How does a binder grip a surface where oily side chains lie among arginines, aspartates and exposed backbone? Covering the oily groups sheds water favorably, but polar groups buried along with them need new partners. That is the problem posed by this largely helical site on a VapC family toxin, from a type II toxin-antitoxin system of an unclassified Saccharopolyspora.

The target sequence is: MKQYLVDTSVWIDFLRGIPGGSHDVMKDLGQDTDCIATTEPVIMELRAGAVGTRLARIEGTLNRFAQLGVQPTTDFFVAADLYRQVRRNGNTVRSMVDCLIAAVAIRTGATLVHRDRDYALLADIATELRVRSALD

The starting binder, a 120-residue nanobody, is: QVQLVESGGGLVQAGGSLRLSCAASGSIYDILVMGWYRQAPGKQREVVATSFDEDDLEYADSVKGRFTISRDNDKNTVDLQMNNLKPEDTADYYCRALILTRSGKLDWYWGQGTQVTVSS

Numbering runs sequentially along each chain, not by an antibody scheme, and CDR1, CDR2 and CDR3 are the nanobody's binding loops. None of these binders has been made or tested; all structures and binding effects are computed.

Does L98F, in CDR3, enhance binding to the target? No, it is predicted to reduce binding. The binder's Leu98 rests against the target's Phe14 and Leu15, whereas phenylalanine cannot be placed reliably. The larger, stiffer ring may not fit, and leucine stays.

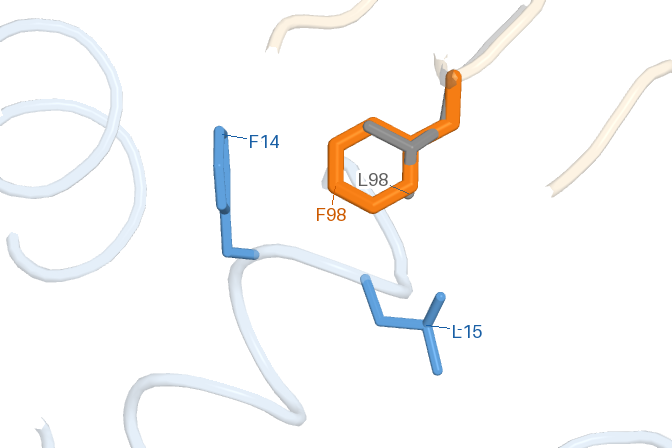
L98F beside target Phe14 and Leu15, with the old side chain gray, the new one orange and target residues blue. Only one of the repeated predictions is pictured each time, with dashes for its possible hydrogen bonds; some don't hold up in repeat predictions, and the text doesn't count them.

Is the L106D variant worse at binding than the best design so far? Yes, far worse in the prediction. In CDR3, Leu106 lies against target Phe14 and Phe65, and its backbone hydrogen-bonds to that of target Gln31. Aspartate yields no dependable structure, plausibly because burying a charge against aromatic rings is costly.

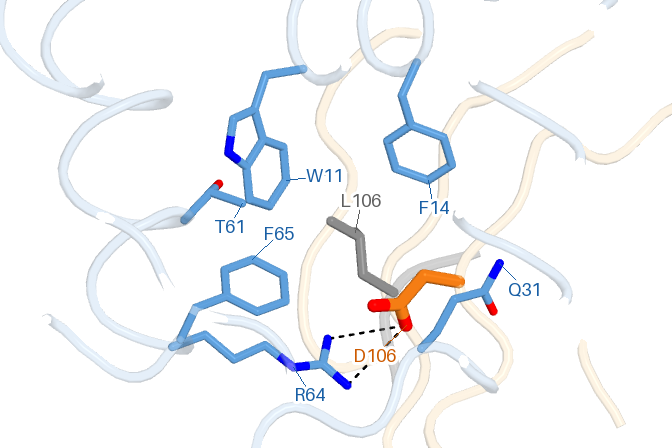
L106D, with target residues including Phe14, Gln31 and Phe65.

Suppose W108L is introduced into CDR3: what happens to binding? It is expected to weaken greatly. The binder's Trp108 spans target Phe14, Leu15, Arg16 and Gly17, and hydrogen-bonds to the Phe14 backbone. Leucine's placement is uncertain, but it lacks both the broad ring and its NH donor, which may explain the loss.

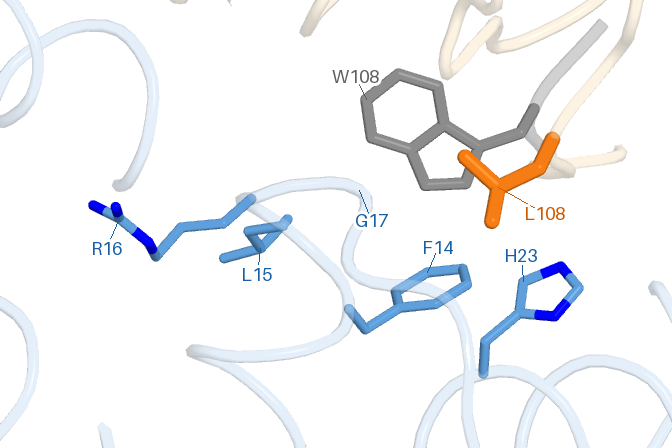
W108L, with target Phe14 through Gly17 and His23.

Is F52E, in CDR2, an improvement? No, it is a predicted step backward. The binder's Phe52 leans on target Arg16 and Arg54, while glutamate only grazes target Arg54 and Arg57. An acid looks natural among arginines, yet opposite charge apparently cannot replace the ring's close contact.

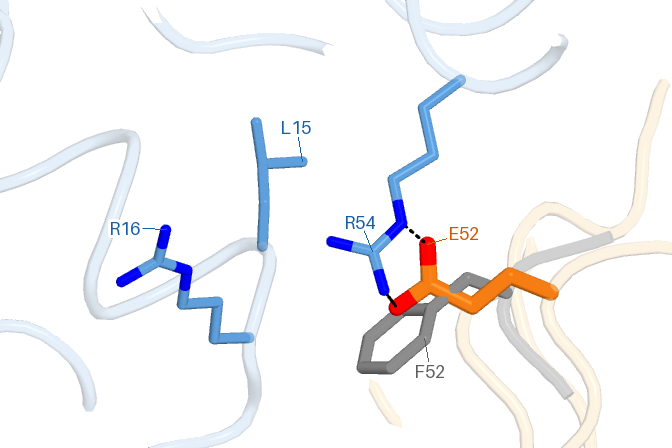
F52E, with target Leu15, Arg16 and Arg54.

Could L32D, in CDR1, weaken the interaction? Yes, the modelled binding is weaker. The binder's Leu32 sits against target Thr61, and aspartate has no clear placement. It probably loses nonpolar contact while bringing a charge that prefers water.

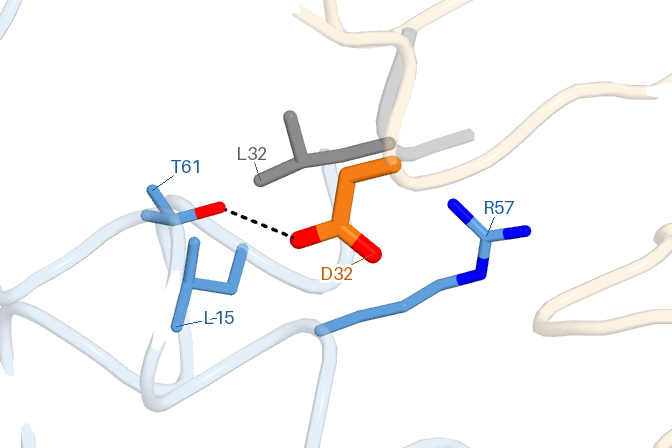
L32D, with target Leu15, Arg57 and Thr61.

Does L106T enhance binding? No, predicted binding drops sharply. Leucine's contacts with target Phe14 and Phe65 give way to an uncertain structure. Since threonine is neutral, charge alone seems not to explain the aspartate round: this CDR3 position probably needs nonpolar reach.

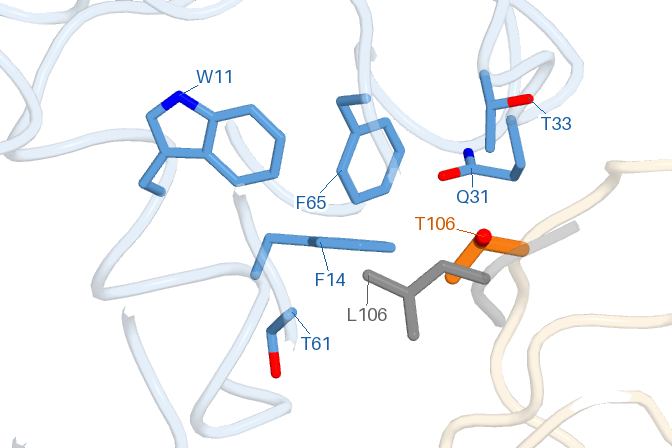
L106T, with target residues including Trp11, Phe14 and Phe65.

Is the R96S variant a worse binder? Yes, it is computed to be worse. Arg96 in CDR3 hydrogen-bonds to the backbone of target Gly17, while serine, presumably too short, makes no lasting contact. The binder's Trp108 newly touches target His23, but the starting sequence remains the best design so far.

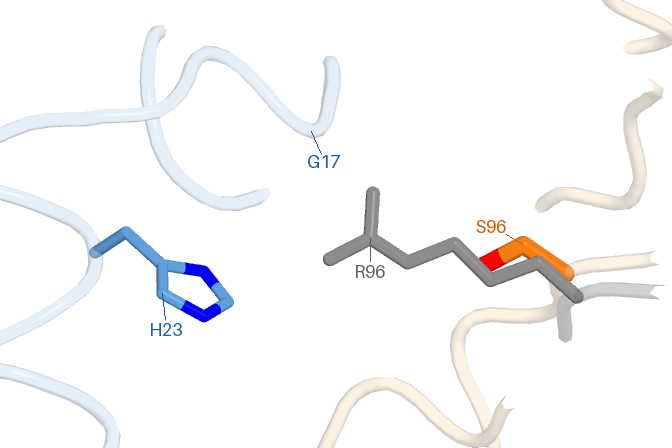
R96S, with target Gly17 and His23.

Suppose L32I goes into CDR1: how does binding respond? It is predicted to improve greatly, and the edit is carried forward. Isoleucine touches target Thr61 as leucine does, so that contact alone explains little. In CDR3, however, Gly104 gains backbone hydrogen bonding with target Thr33, and Leu106 with target Gly30. Meanwhile Leu106 leaves target Phe65, and Trp108 leaves target Arg16. Branching nearer the backbone may subtly reseat the whole binder.

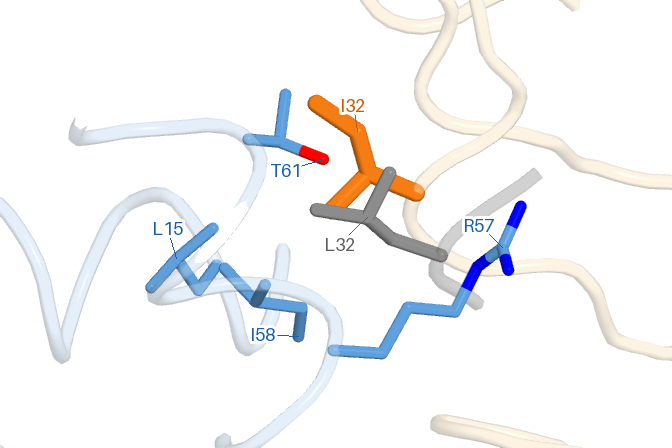
L32I, with target Leu15, Arg57, Ile58 and Thr61.

Is G104K an improvement over the best design so far? Yes, it is a predicted improvement, and it is kept. This CDR3 position retains its backbone hydrogen bonds to target Thr33, and lysine adds a salt bridge to target Asp34. That charge pair, impossible for glycine, is the likely benefit.

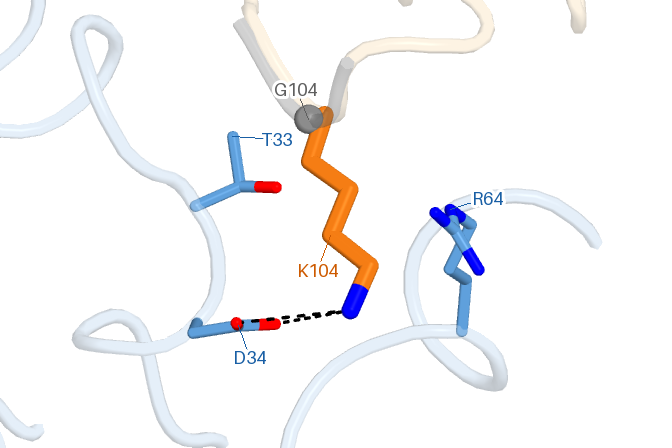
G104K, with target Thr33, Asp34 and Arg64.

Could L98W weaken the interaction? Yes, the computed loss is large. Tryptophan keeps leucine's contact with target Phe14 but not Leu15. Despite some gains elsewhere, the binder's Asp56 and Arg96 lose hydrogen bonds to the backbone of target Arg54 and Gly17, respectively. Together with L98F, this suggests too little room for a ring at this CDR3 position.

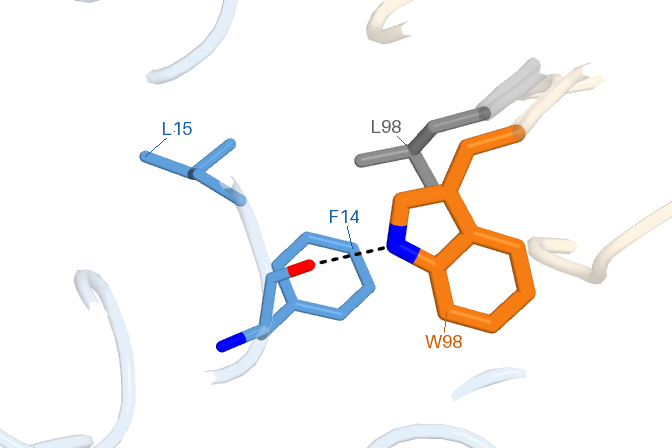
L98W, with target Phe14 and Leu15.

Does L106N strengthen binding? No, it is expected to reduce binding severely. In CDR3, Leu106 now touches target Phe14 and pairs backbones with target Gly30, while asparagine cannot be confidently positioned. Being near leucine in size, it points to polarity as a problem shared with aspartate and threonine.

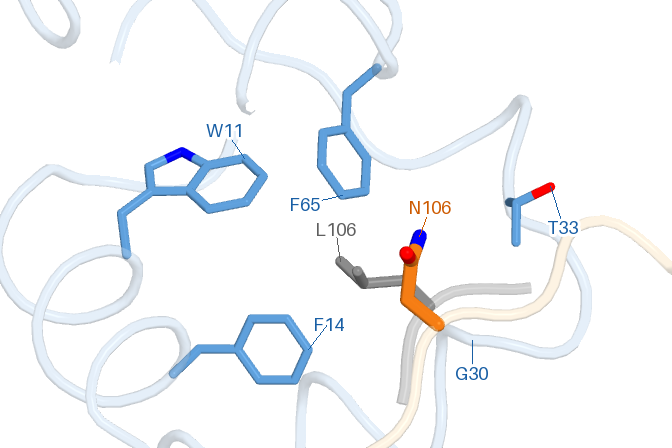
L106N, with target residues including Trp11, Phe14 and Gly30.

Is the D56S variant worse than the best design so far? No, it is predicted to bind better, and the edit is retained. In CDR2, Asp56 touches target Arg54 and hydrogen-bonds to its backbone; serine bonds to the backbone of target Val51 instead. The binder's Phe52 also reaches that valine. Binder Asp53 trades its packing and salt bridge with target Arg57 for hydrogen bonds to the backbone of target Ala56 and Arg57, while binder Ile31 loses its bond to that arginine. A small, neutral hydroxyl may let CDR2 settle more comfortably.

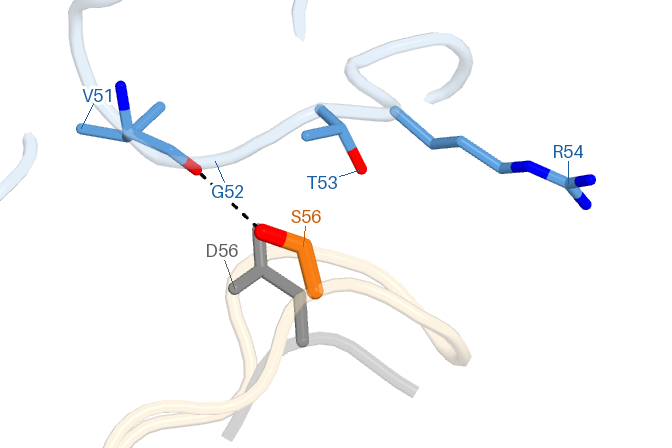
D56S, with target Val51 through Arg54.

Suppose K105D is made in CDR3: what follows? Predicted binding weakens. The binder's Lys105 lies along target Gln31, whereas aspartate merely brushes target Gly30 and Gln31, and binder Leu106 loses contact with target Trp11. Lysine's long chain may matter as much as its charge.

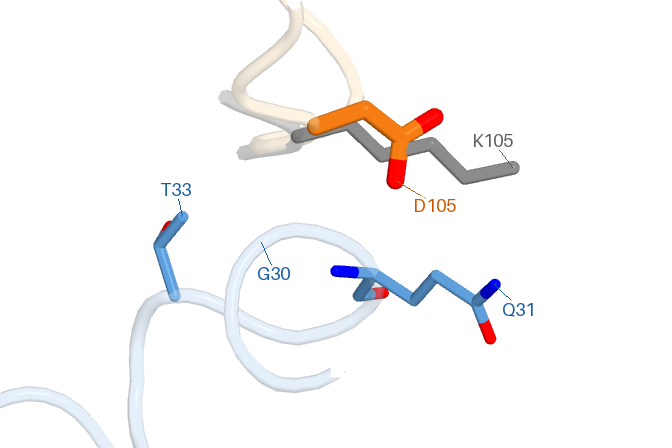
K105D, with target Gly30, Gln31 and Thr33.

Is E58Q, in CDR2, an improvement? No, modelled binding takes a step back. The binder's Glu58 forms a salt bridge with target Arg16, while glutamine only skims target Val51. The side chains are nearly alike in shape, so the missing charge is the probable cause.

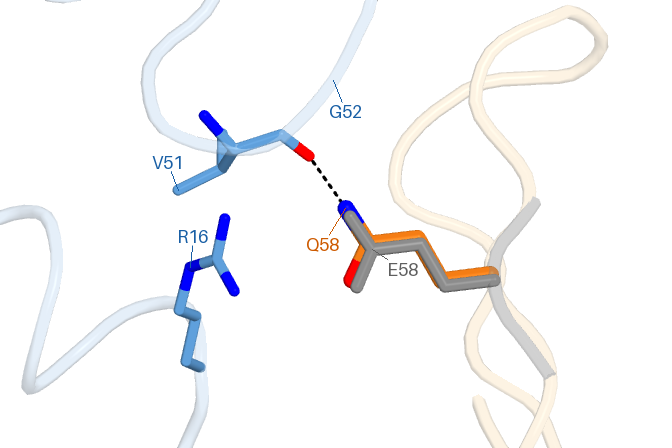
E58Q, with target Arg16, Val51 and Gly52.

Could D53I, in CDR2, weaken the interaction? Yes, and by a wide margin in the prediction. Isoleucine rests on target Arg54 and Arg57, but its side chain cannot make aspartate's hydrogen bonds to the backbone of target Ala56 and Arg57. The binder also loses Phe52's contact with target Val51 and Leu106's with target Trp11. New packing by binder Leu98 and Leu100 apparently does not compensate.

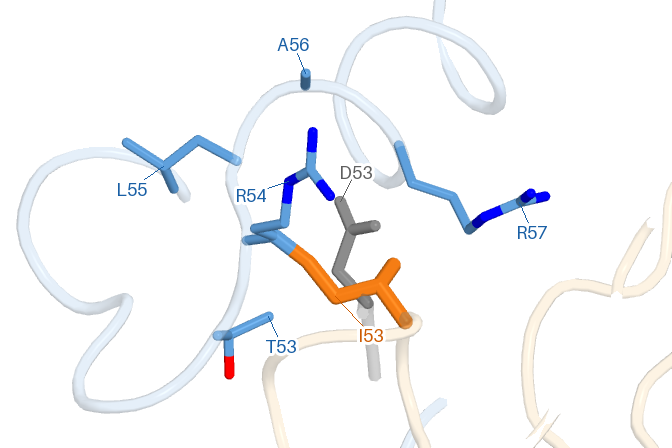
D53I, with target Thr53 through Arg57.

Does K104G enhance binding now that the binder carries Ser56? No, computed binding falls steeply, so lysine stays. Glycine preserves CDR3's backbone bonds to target Thr33 but loses the salt bridge to target Asp34, and binder Phe52 slips off target Val51. The reversal supports the idea that the charge pair matters.

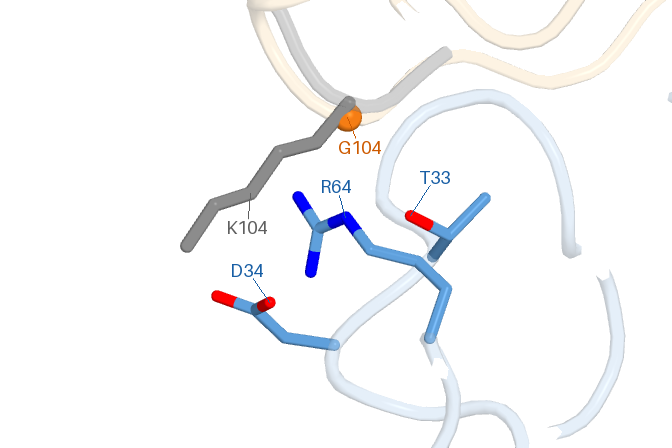
K104G, with target Thr33, Asp34 and Arg64.

Is the F52I variant worse at binding? Yes, it is predicted to be worse. In CDR2, Phe52 covers target Arg16 and Val51; isoleucine instead touches target Thr53 and bonds through its backbone to target Arg57. Neighboring contacts shift, and binder Asp53 loses its hydrogen bonds to the target backbone. Alongside F52E, this suggests a preference for a flat ring.

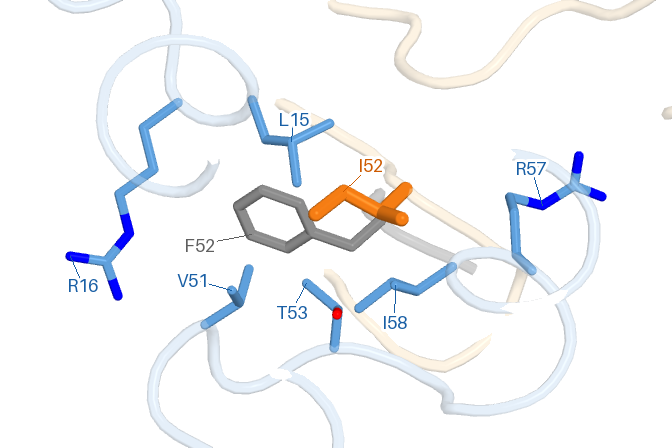
F52I, with target residues including Arg16, Val51, Thr53 and Arg57.

Suppose Y29I is introduced into CDR1: what happens? Little change in binding is predicted, and the edit is not adopted. Both side chains lie against target Arg64, though only tyrosine hydrogen-bonds to it. Either that bond adds little, or new contacts by binder Leu98 and Leu100 offset its loss.

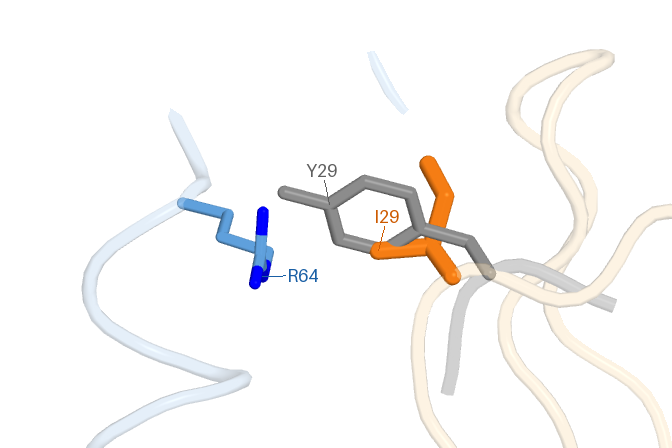
Y29I, with target Arg64.

The best design overall combines L32I, D56S and G104K. It has a confidently modelled interface and is predicted to bind far better than the start.

Its sequence is: QVQLVESGGGLVQAGGSLRLSCAASGSIYDIIVMGWYRQAPGKQREVVATSFDEDSLEYADSVKGRFTISRDNDKNTVDLQMNNLKPEDTADYYCRALILTRSKKLDWYWGQGTQVTVSS

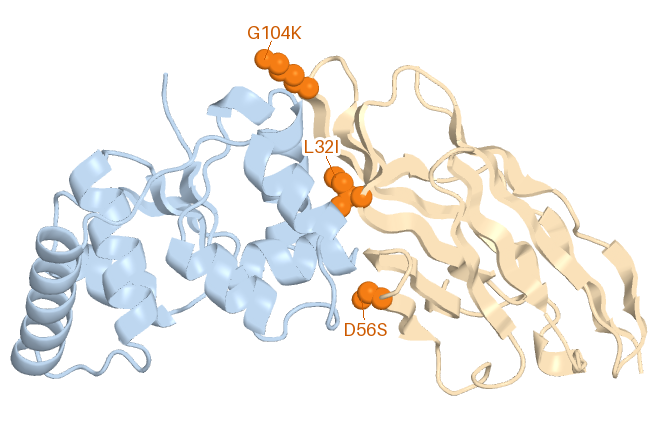
The whole final complex, with the target pale blue, the binder pale orange and the side chains that differ from the start as orange spheres.

For this target, the predictions favor a binder that covers target Phe14 with a fitted nonpolar cluster: Leu98, Leu106 and Trp108. Elsewhere on the binder, they favor isoleucine at 32 against target Ile58 and Thr61, and an aromatic ring at 52 against target Arg16 and Val51. Charges do well when they have specific partners, as binder Lys104 has in target Asp34 and binder Glu58 in target Arg16. The binder's Asp53, Ser56 and Arg96 supply favored hydrogen bonds to the target backbone, while position 29 accepts either tyrosine or isoleucine.

The predictions argue against rings at binder position 98, polar residues at 106, shrinking Trp108, and acids at 32, 52 or 105. They also disfavor giving up the charged side chains at 53, 58, 96 and 104, even where the replacement brings new packing.